Edits to a minibinder against adrenodoxin from Enterocytozoonidae

Target sequence: MGLPIKNESNCNVYHIIFKYDGNKLKKVTAKEGETLLEVAHKNEIPLEGACEGSLACSTCHVYCDNKIKNFLCKDIKEKENDLLDRAYNVKENSRLGCQIKVNEMLNNKIFEIPRATINLAVDGYVPKPH

Starting minibinder sequence: SSPLEDYLKEFSEEERRENMRIIEELMKEFERMRGKISEKEFEAWLKRVKKKFKDYRVSLLFMQGIRKLYRQ

The predicted pose of the binder on its target:
């Protein structure tokens, strides 16, 4: 990784795009190794985090960019999936933002904060047998 | 299409078939119980449902969907 020189930590810096309130986009800088929750809070993005990343709540729920969902949304720990089960409107690209650490794959990717205005799940269909 | 259906598109044909077999059996169980069991019994059943799938995301998406049907 040949990014510009940093201090003793030599952390790479990337750009994250948050999508929130239905149509607002904000591009922010993020250091490698920060969680999306930390990045969001530093940049006044309205991502909740009631348990401060302790895997005790689902309030930091985000939708990952579809371009990287296979990278971010495979092999999710059972505890994270159990917490997501308590969230509304879970999708195949759902993750808890406190569990996603910034790295090169996330550069210039979009993370959407679920809308909080309706707590009813909009997904509820199960594939029917043929 | 539902999130479960979208997620299953990324599986091989063999894996999709196995997941659909499990889903079909669980839907039959649910329909037999629908309207006849308490919320406590339904949640106990969901704990067993979670163990039927190898992929945790498949189980999550199925359970979200079935909870929505139960509340109807």
């Amino acid at each position: 990784m040949g990014l510009p020189i940093k201090n003793e930590s030599n952390c790479n810096v990337y750009h994250i795009i948050f999508k929130y309130d239905g149509n607002k986009l904000k591009k922010v800088t993020a250091k490698e190794g920060e969680t999306l929750l930390e990045v969001a809070h530093k940049n006044e993005i309205p991502l909740e985090g009631a348990c401060e990343g302790s895997l005790a709540c689902s309030t930091c729920h985000v939708y990952c960019d579809n371009k990287i969902k296979n990278f971010l949304c495979k092999d999710i720990k059972e505890k994270e999936n159990d917490l997501l089960d308590r969230a509304y409107n879970v999708k195949e690209n759902s993750r808890l933002g406190c569990q996603i650490k910034v790295n090169e794959m996330l550069n210039n990717k979009i993370f959407e904060i679920p809308r909080a205005t309706i707590n009813l799940a909009v997904d509820g269909y199960v594939p029917k047998p043929h | 299409s539902s999130p479960l259906e979208d997620y299953l598109k990324e599986f091989s044909e063999e894996e999709r078939r196995e997941n659909m077999r499990i889903i079909e059996e669980l839907m039959k169980e649910f329909e037999r119980m629908r309207g006849k069991i308490s919320e406590k019994e339904f949640e106990a059943w969901l704990k067993r449902v979670k163990k039927k799938f190898k992929d945790y995301r498949v189980s999550l998406l199925f359970m979200q969907g079935i909870r929505k049907l139960y509340r109807q």

All structures and effects on binding described here were predicted by computer, not measured in a laboratory.

Trial 1. The edit was L to M at position 69, and the variant was expected to bind about as well as the starting design. L69, in the binder's fourth helix, had no steady contact with the target, so exchanging one hydrophobic side chain for another plausibly mattered little. The variant could not be placed on the target with confidence, however, leaving the contacts of M69 unknown. The starting design remained the incumbent, the best design so far.

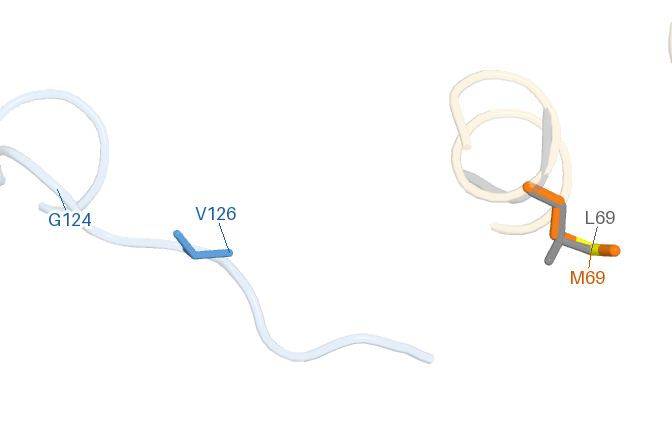
L to M at position 69 near target G124 and V126, with the old side chain in gray, the new one in orange and target residues in blue. In every panel, a dashed line is a polar contact in that particular model; a bond that most other predictions lack is treated as absent in the text.

Trial 2. Changing L to V at position 60 gave what was expected to be a weaker binder. From the fourth helix, L60 had rested against the target's N81, L84, D85 and V90, a patch where a helix meets a loop. No reliable binding arrangement emerged with valine. Being shorter and branched close to the backbone, it probably could not fill the same space. The incumbent kept L60.

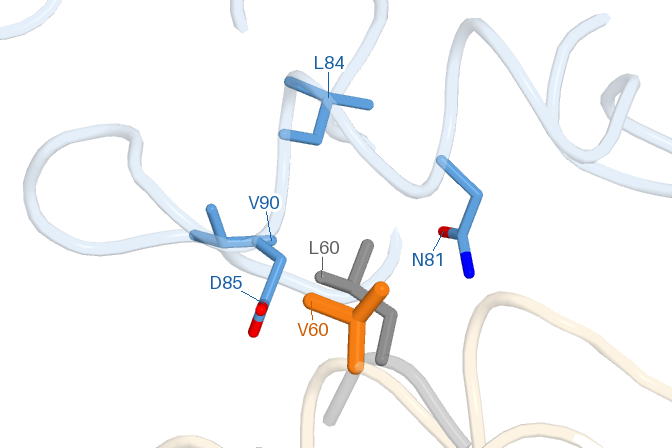
L to V at position 60, with target N81, L84, D85 and V90.

Trial 3. With L to K at position 4, the design was expected to be a weaker binder, and the edit was dropped. L4, in the first helix, had made no lasting contact with the target, and the variant's placement was uncertain. The contacts did not explain the loss, though the leucine may have helped hold the binder's own helices together.

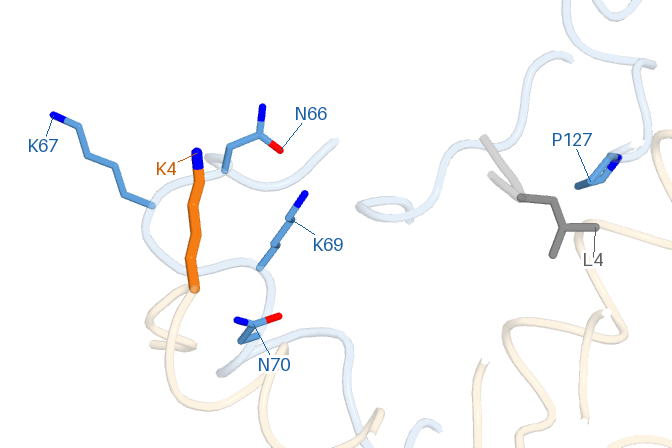
L to K at position 4, laid onto the earlier design's pose, with target N66, K67, K69, N70 and P127.

Trial 4. M to P at position 20 was expected to make a weaker binder. M20 lay in the second helix without steadily touching the target, and the variant had no dependable docked position. Proline lacks the backbone NH that a helix uses for hydrogen bonding, so damage to the fold was a reasonable suspicion. The incumbent was unchanged.

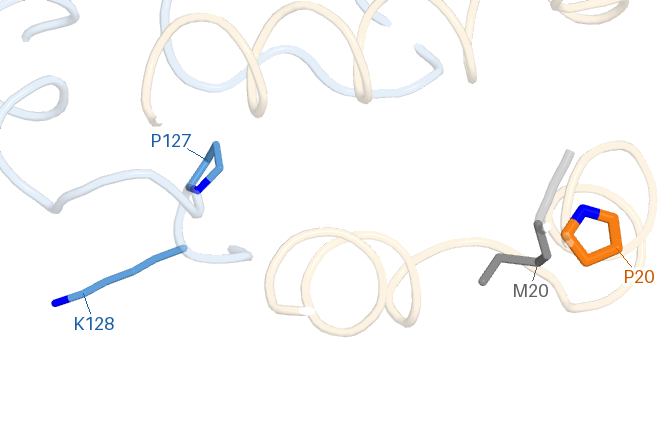
M to P at position 20, with target P127 and K128.

Trial 5. The edit Y to S at position 56 produced a design expected to be a stronger binder. In the fourth helix, Y56 had leaned on the target's E78 and N81 and hydrogen-bonded to E78. S56 still touched both residues, but its hydrogen bond went to N81. A small hydroxyl side chain apparently suited this polar stretch of target helix better than a bulky ring did. This variant became the incumbent.

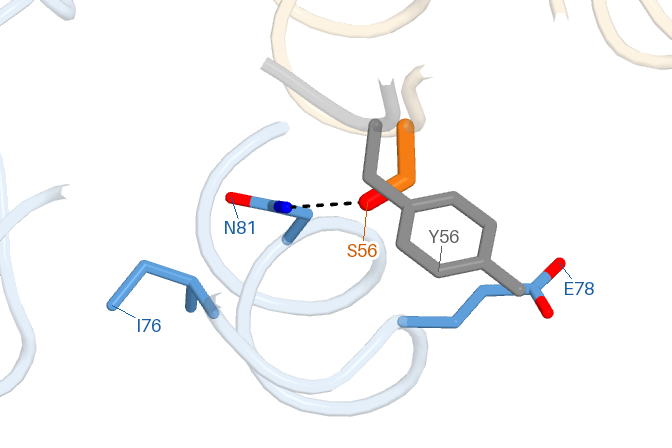
Y to S at position 56, with target I76, E78 and N81.

Trial 6. After Q to Y at position 64, the design was expected to be a much weaker binder. Q64, in the fourth helix, had hydrogen-bonded to both the side chain and the backbone of target D85 while lying against V90. The tyrosine variant could not be positioned reliably. A rigid ring was unlikely to reproduce the bonds made by glutamine's flexible amide, and it may also have crowded the site. Q64 stayed.

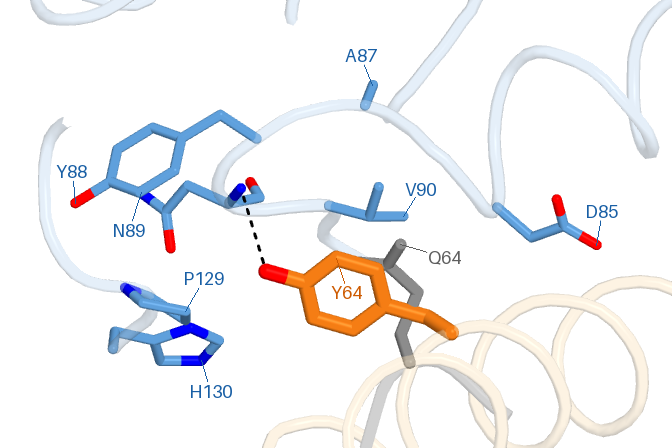
Q to Y at position 64, with target D85, A87, Y88, N89, V90, P129 and H130.

Trial 7. D to R at position 6 was expected to yield a much stronger binder. D6, in the first helix, had pressed against the target's loop residue E92, putting like charges close together. R6 kept the contact and formed a salt bridge with E92, and the binder's R57 also settled against target N81. Replacing a repulsion with an attraction was the likely source of the gain. The new incumbent carried S56 and R6.

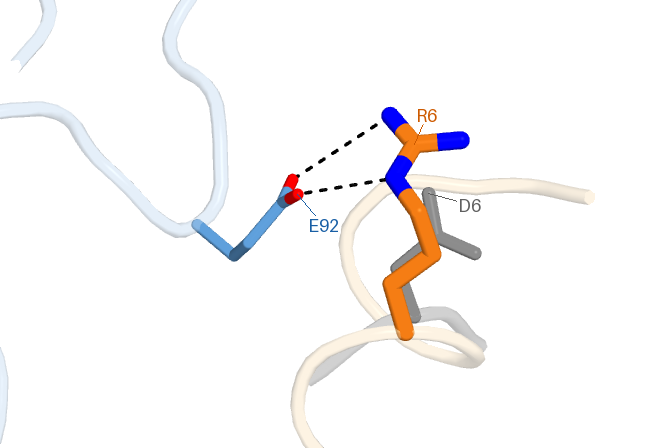
D to R at position 6, with target E92.

Trial 8. The variant with R to G at position 67 was expected to be a weaker binder. R67, in the fourth helix, had formed a salt bridge with target D85, whereas glycine made no steady contact. The binder's Q64 picked up hydrogen bonds to the backbone of target A87 and V90, but these evidently did not compensate. Besides removing the charge, glycine may have loosened the helix. The incumbent retained R67.

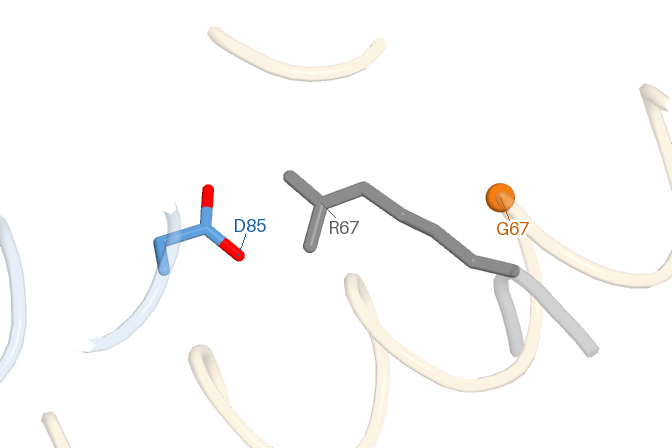
R to G at position 67, with target D85.

Trial 9. P to Q at position 3 gave a design expected to be a far weaker binder. P3, in the first helix, had sat against target K91. Q3 did too, and added a hydrogen bond to the backbone of E92, while the backbone of the binder's Y7 also bonded to E92. Across the interface, however, the binder's Q64 lost its hydrogen bond to the D85 side chain. Proline's rigidity may have helped seat the binder, but the contacts hardly accounted for so large a drop. The edit was discarded.

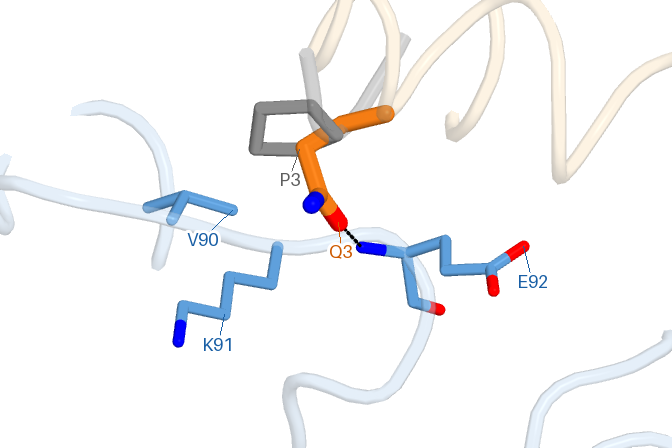
P to Q at position 3, with target V90, K91 and E92.

Trial 10. Substituting L to K at position 60 was expected to leave a much weaker binder. Leucine had covered the target patch that included L84 and V90, and with lysine no trustworthy complex was obtained. Although acidic D85 was close by, a charged group was probably a poor exchange for a snug hydrophobic contact. The incumbent stood.

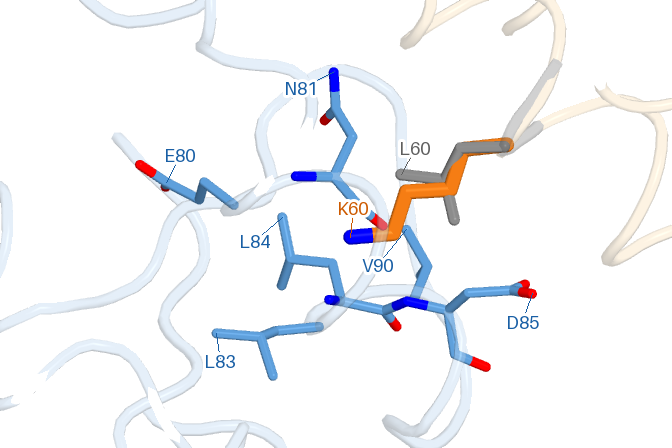
L to K at position 60, laid onto the earlier design's pose, with target E80, N81, L83, L84, D85 and V90.

Trial 11. Three edits came together: E to S at position 10, F to L at position 42 and M to R at position 63. The result was expected to be a stronger binder. In the first helix, the incumbent's E10 had hydrogen-bonded to target N70, which S10 only grazed. Position 42, in the third helix, had no steady target contact before or after. In the fourth helix, M63 had just brushed target D85, whereas R63 formed a salt bridge with it. That bridge was a plausible contributor, but no edit was tested alone, so none could be given the credit. All three joined the incumbent.

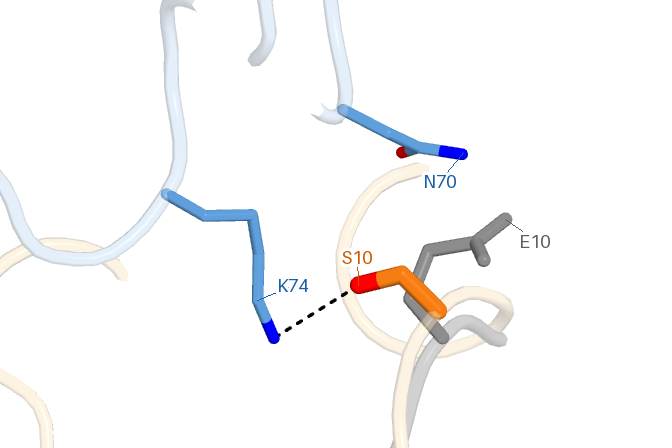
E to S at position 10, with target N70 and K74.

Trial 12. With L to V at position 61, the design was expected to be a much weaker binder. L61, in the fourth helix, had nestled against the target loop at V90, K91 and E92. The valine variant's placement was unresolved. Valine kept the hydrophobic character but perhaps lacked the reach and shape to meet the loop. L61 was retained.

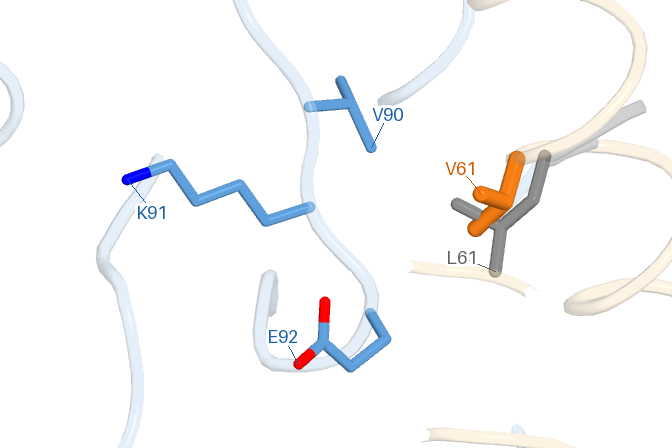
L to V at position 61, with target V90, K91 and E92.

Trial 13. This trial combined R to F at position 6, L to M at position 60 and L to A at position 61, and a far weaker binder was expected. No convincing arrangement on the target was found. Phenylalanine could not replace the salt bridge from R6 to target E92, methionine changed the shape offered to L84 and V90, and alanine removed most of the side chain that had met the loop. Any of these could have contributed, and none was carried forward.

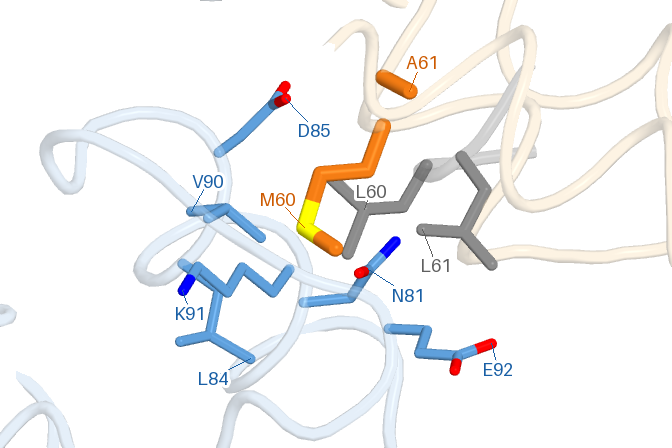
L to M at position 60 and L to A at position 61, with target N81, L84, D85, V90, K91 and E92.

Trial 14. R to H at position 6 was expected to make the design a weaker binder. H6 still lay against target E92, but offered a hydrogen bond in place of arginine's salt bridge. Histidine is shorter and mostly uncharged at neutral pH, so the result supported the idea that a positive charge within reach of E92 mattered. The incumbent kept R6.

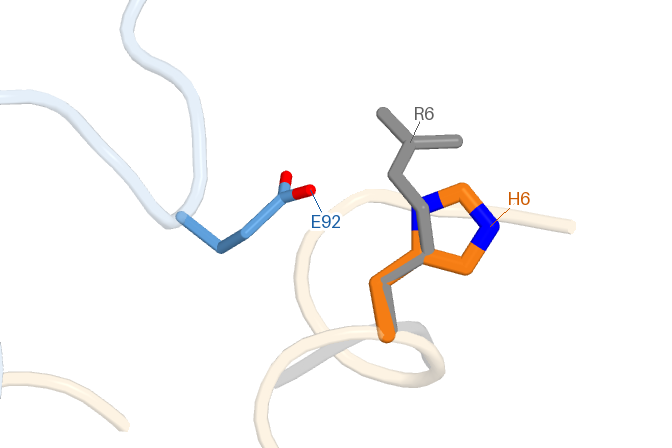
R to H at position 6, with target E92.

Trial 15. The edits were R to K at position 6, S to W at position 56 and L to Y at position 60, together expected to give a much weaker binder. The variant could not be docked with any certainty. Lysine preserved the charge facing target E92, but large rings replaced the serine beside E78 and N81 and the leucine over L84 and V90. Crowding was plausible, although the effects could not be separated and the trial said little about lysine itself. The incumbent held.

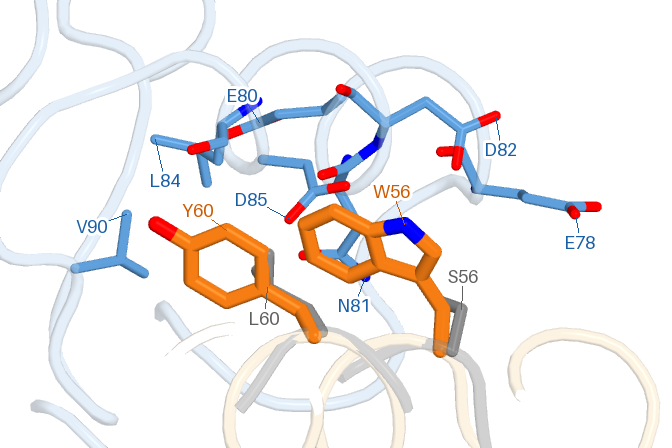
S to W at position 56 and L to Y at position 60, laid onto the earlier design's pose, with target E78, E80, N81, D82, L84, D85 and V90.

Trial 16. Changing R to V at position 57 left a design expected to be a far weaker binder. From the fourth helix, R57 had lain against target N81 and hydrogen-bonded to it and to the backbone of E92 and S94. V57 touched I76 instead, and the binder shifted on the target. The binder's S56 lost contact with E78 and now bonded to N81 through its backbone rather than its side chain. Arginine's long reach and hydrogen-bond donors seemed to have anchored the binder, and R57 stayed.

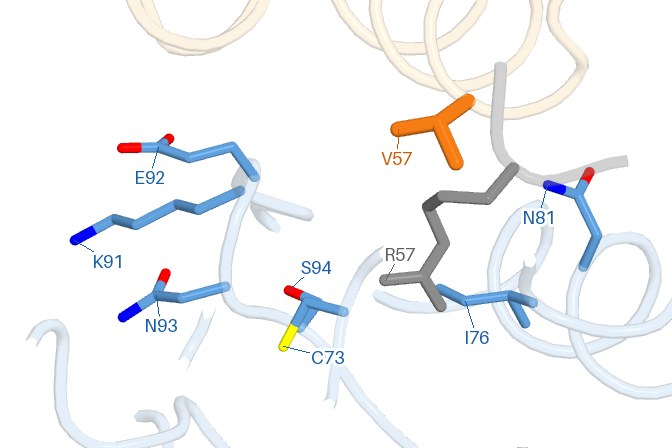
R to V at position 57, with target C73, I76, N81, K91, E92, N93 and S94.

Trial 17. Y to W at position 7, R to Q at position 57 and L to F at position 61 were made together, and the variant was expected to be a much weaker binder. Its position on the target was indeterminate. Y7, in the first helix, had rested on target E92 and L61 on the loop from V90 to E92, and both replacements added bulk. Glutamine was probably too short to span the partners of R57. The loss could not be assigned to one edit, and all three were dropped.

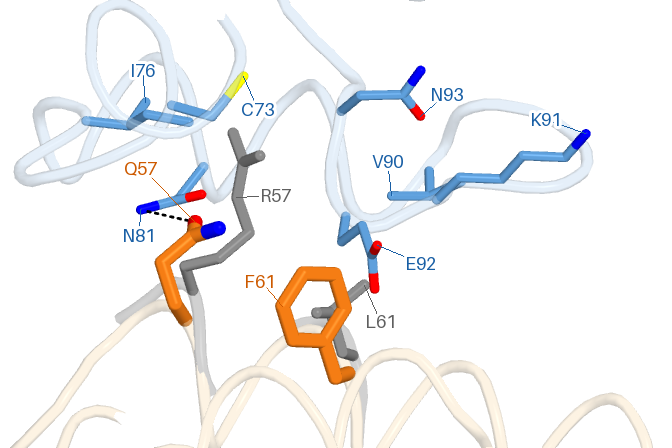
R to Q at position 57 and L to F at position 61, with target C73, I76, N81, V90, K91, E92 and N93.

Trial 18. L to D at position 60 was expected to produce a far weaker binder. The variant gave no credible complex. Aspartate would have withdrawn leucine's hydrophobic surface from target L84 and V90 and brought a negative charge near D85, both likely penalties. The incumbent was unchanged.

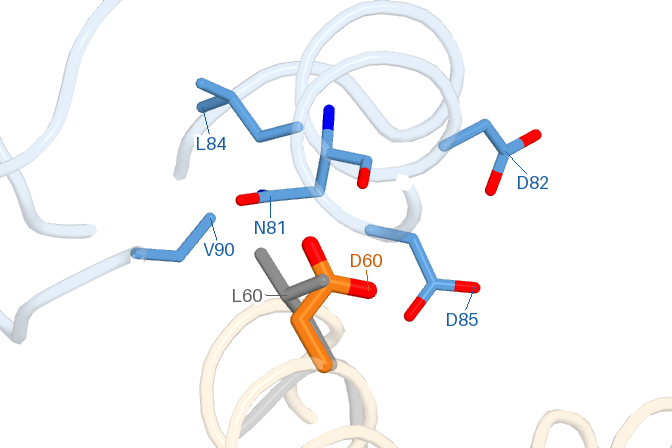
L to D at position 60, with target N81, D82, L84, D85 and V90.

Trial 19. On its own, L to F at position 61 gave what was expected to be a weaker binder. F61 touched target V90, K91 and E92, as leucine had, and the binder's R63 gained a salt bridge to D82. Yet the binder's P3 came away from K91, R57 stopped resting on N81, and L60 lost V90. The larger ring seemed to keep its own contacts at its neighbors' expense, and the edit was not kept.

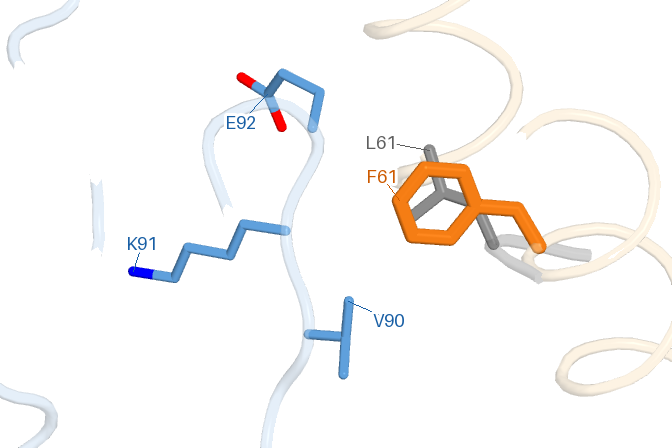
L to F at position 61, with target V90, K91 and E92.

The best design overall was the incumbent from trial 11, which carried R6, S10, L42, S56 and R63. It was expected to be a much stronger binder than the starting design, and its interface was predicted with confidence.

Final sequence: SSPLERYLKSFSEEERRENMRIIEELMKEFERMRGKISEKELEAWLKRVKKKFKDSRVSLLFRQGIRKLYRQ

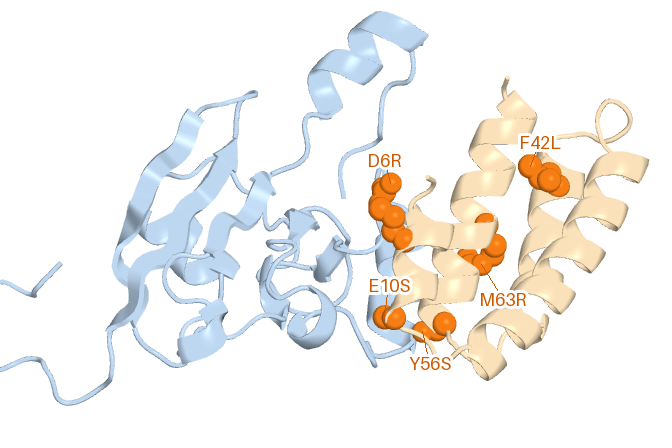
The whole final complex, with the target in pale blue, the binder in pale orange and the side chains that differ from the start as orange spheres.

The predictions favored a binder whose fourth helix set well-fitted hydrophobic side chains against the target's L84 and the loop from V90 to E92. Leucine was preferred at binder positions 60 and 61 over every alternative tried. Around this core, the models favored hydrogen bonding: a small serine at 56 for target N81, a long arginine at 57 for N81 and the backbone of E92 and S94, and glutamine at 64 for D85.

The target's acidic residues were best met with positive charge, from binder R6 to E92 and from R67 to D85. R63 also paired with D85 and K50 with E78 and D82, though neither was tested alone. In the first helix, proline was favored at 3 against target K91, and Y7 supplied contact with E92. The predictions argued against a negative charge facing E92, charged or resized side chains in place of the core leucines, bulky rings at 56 or 64, and shortening R57 or R67. Even away from the steady contacts, they disfavored lysine at 4 and proline at 20.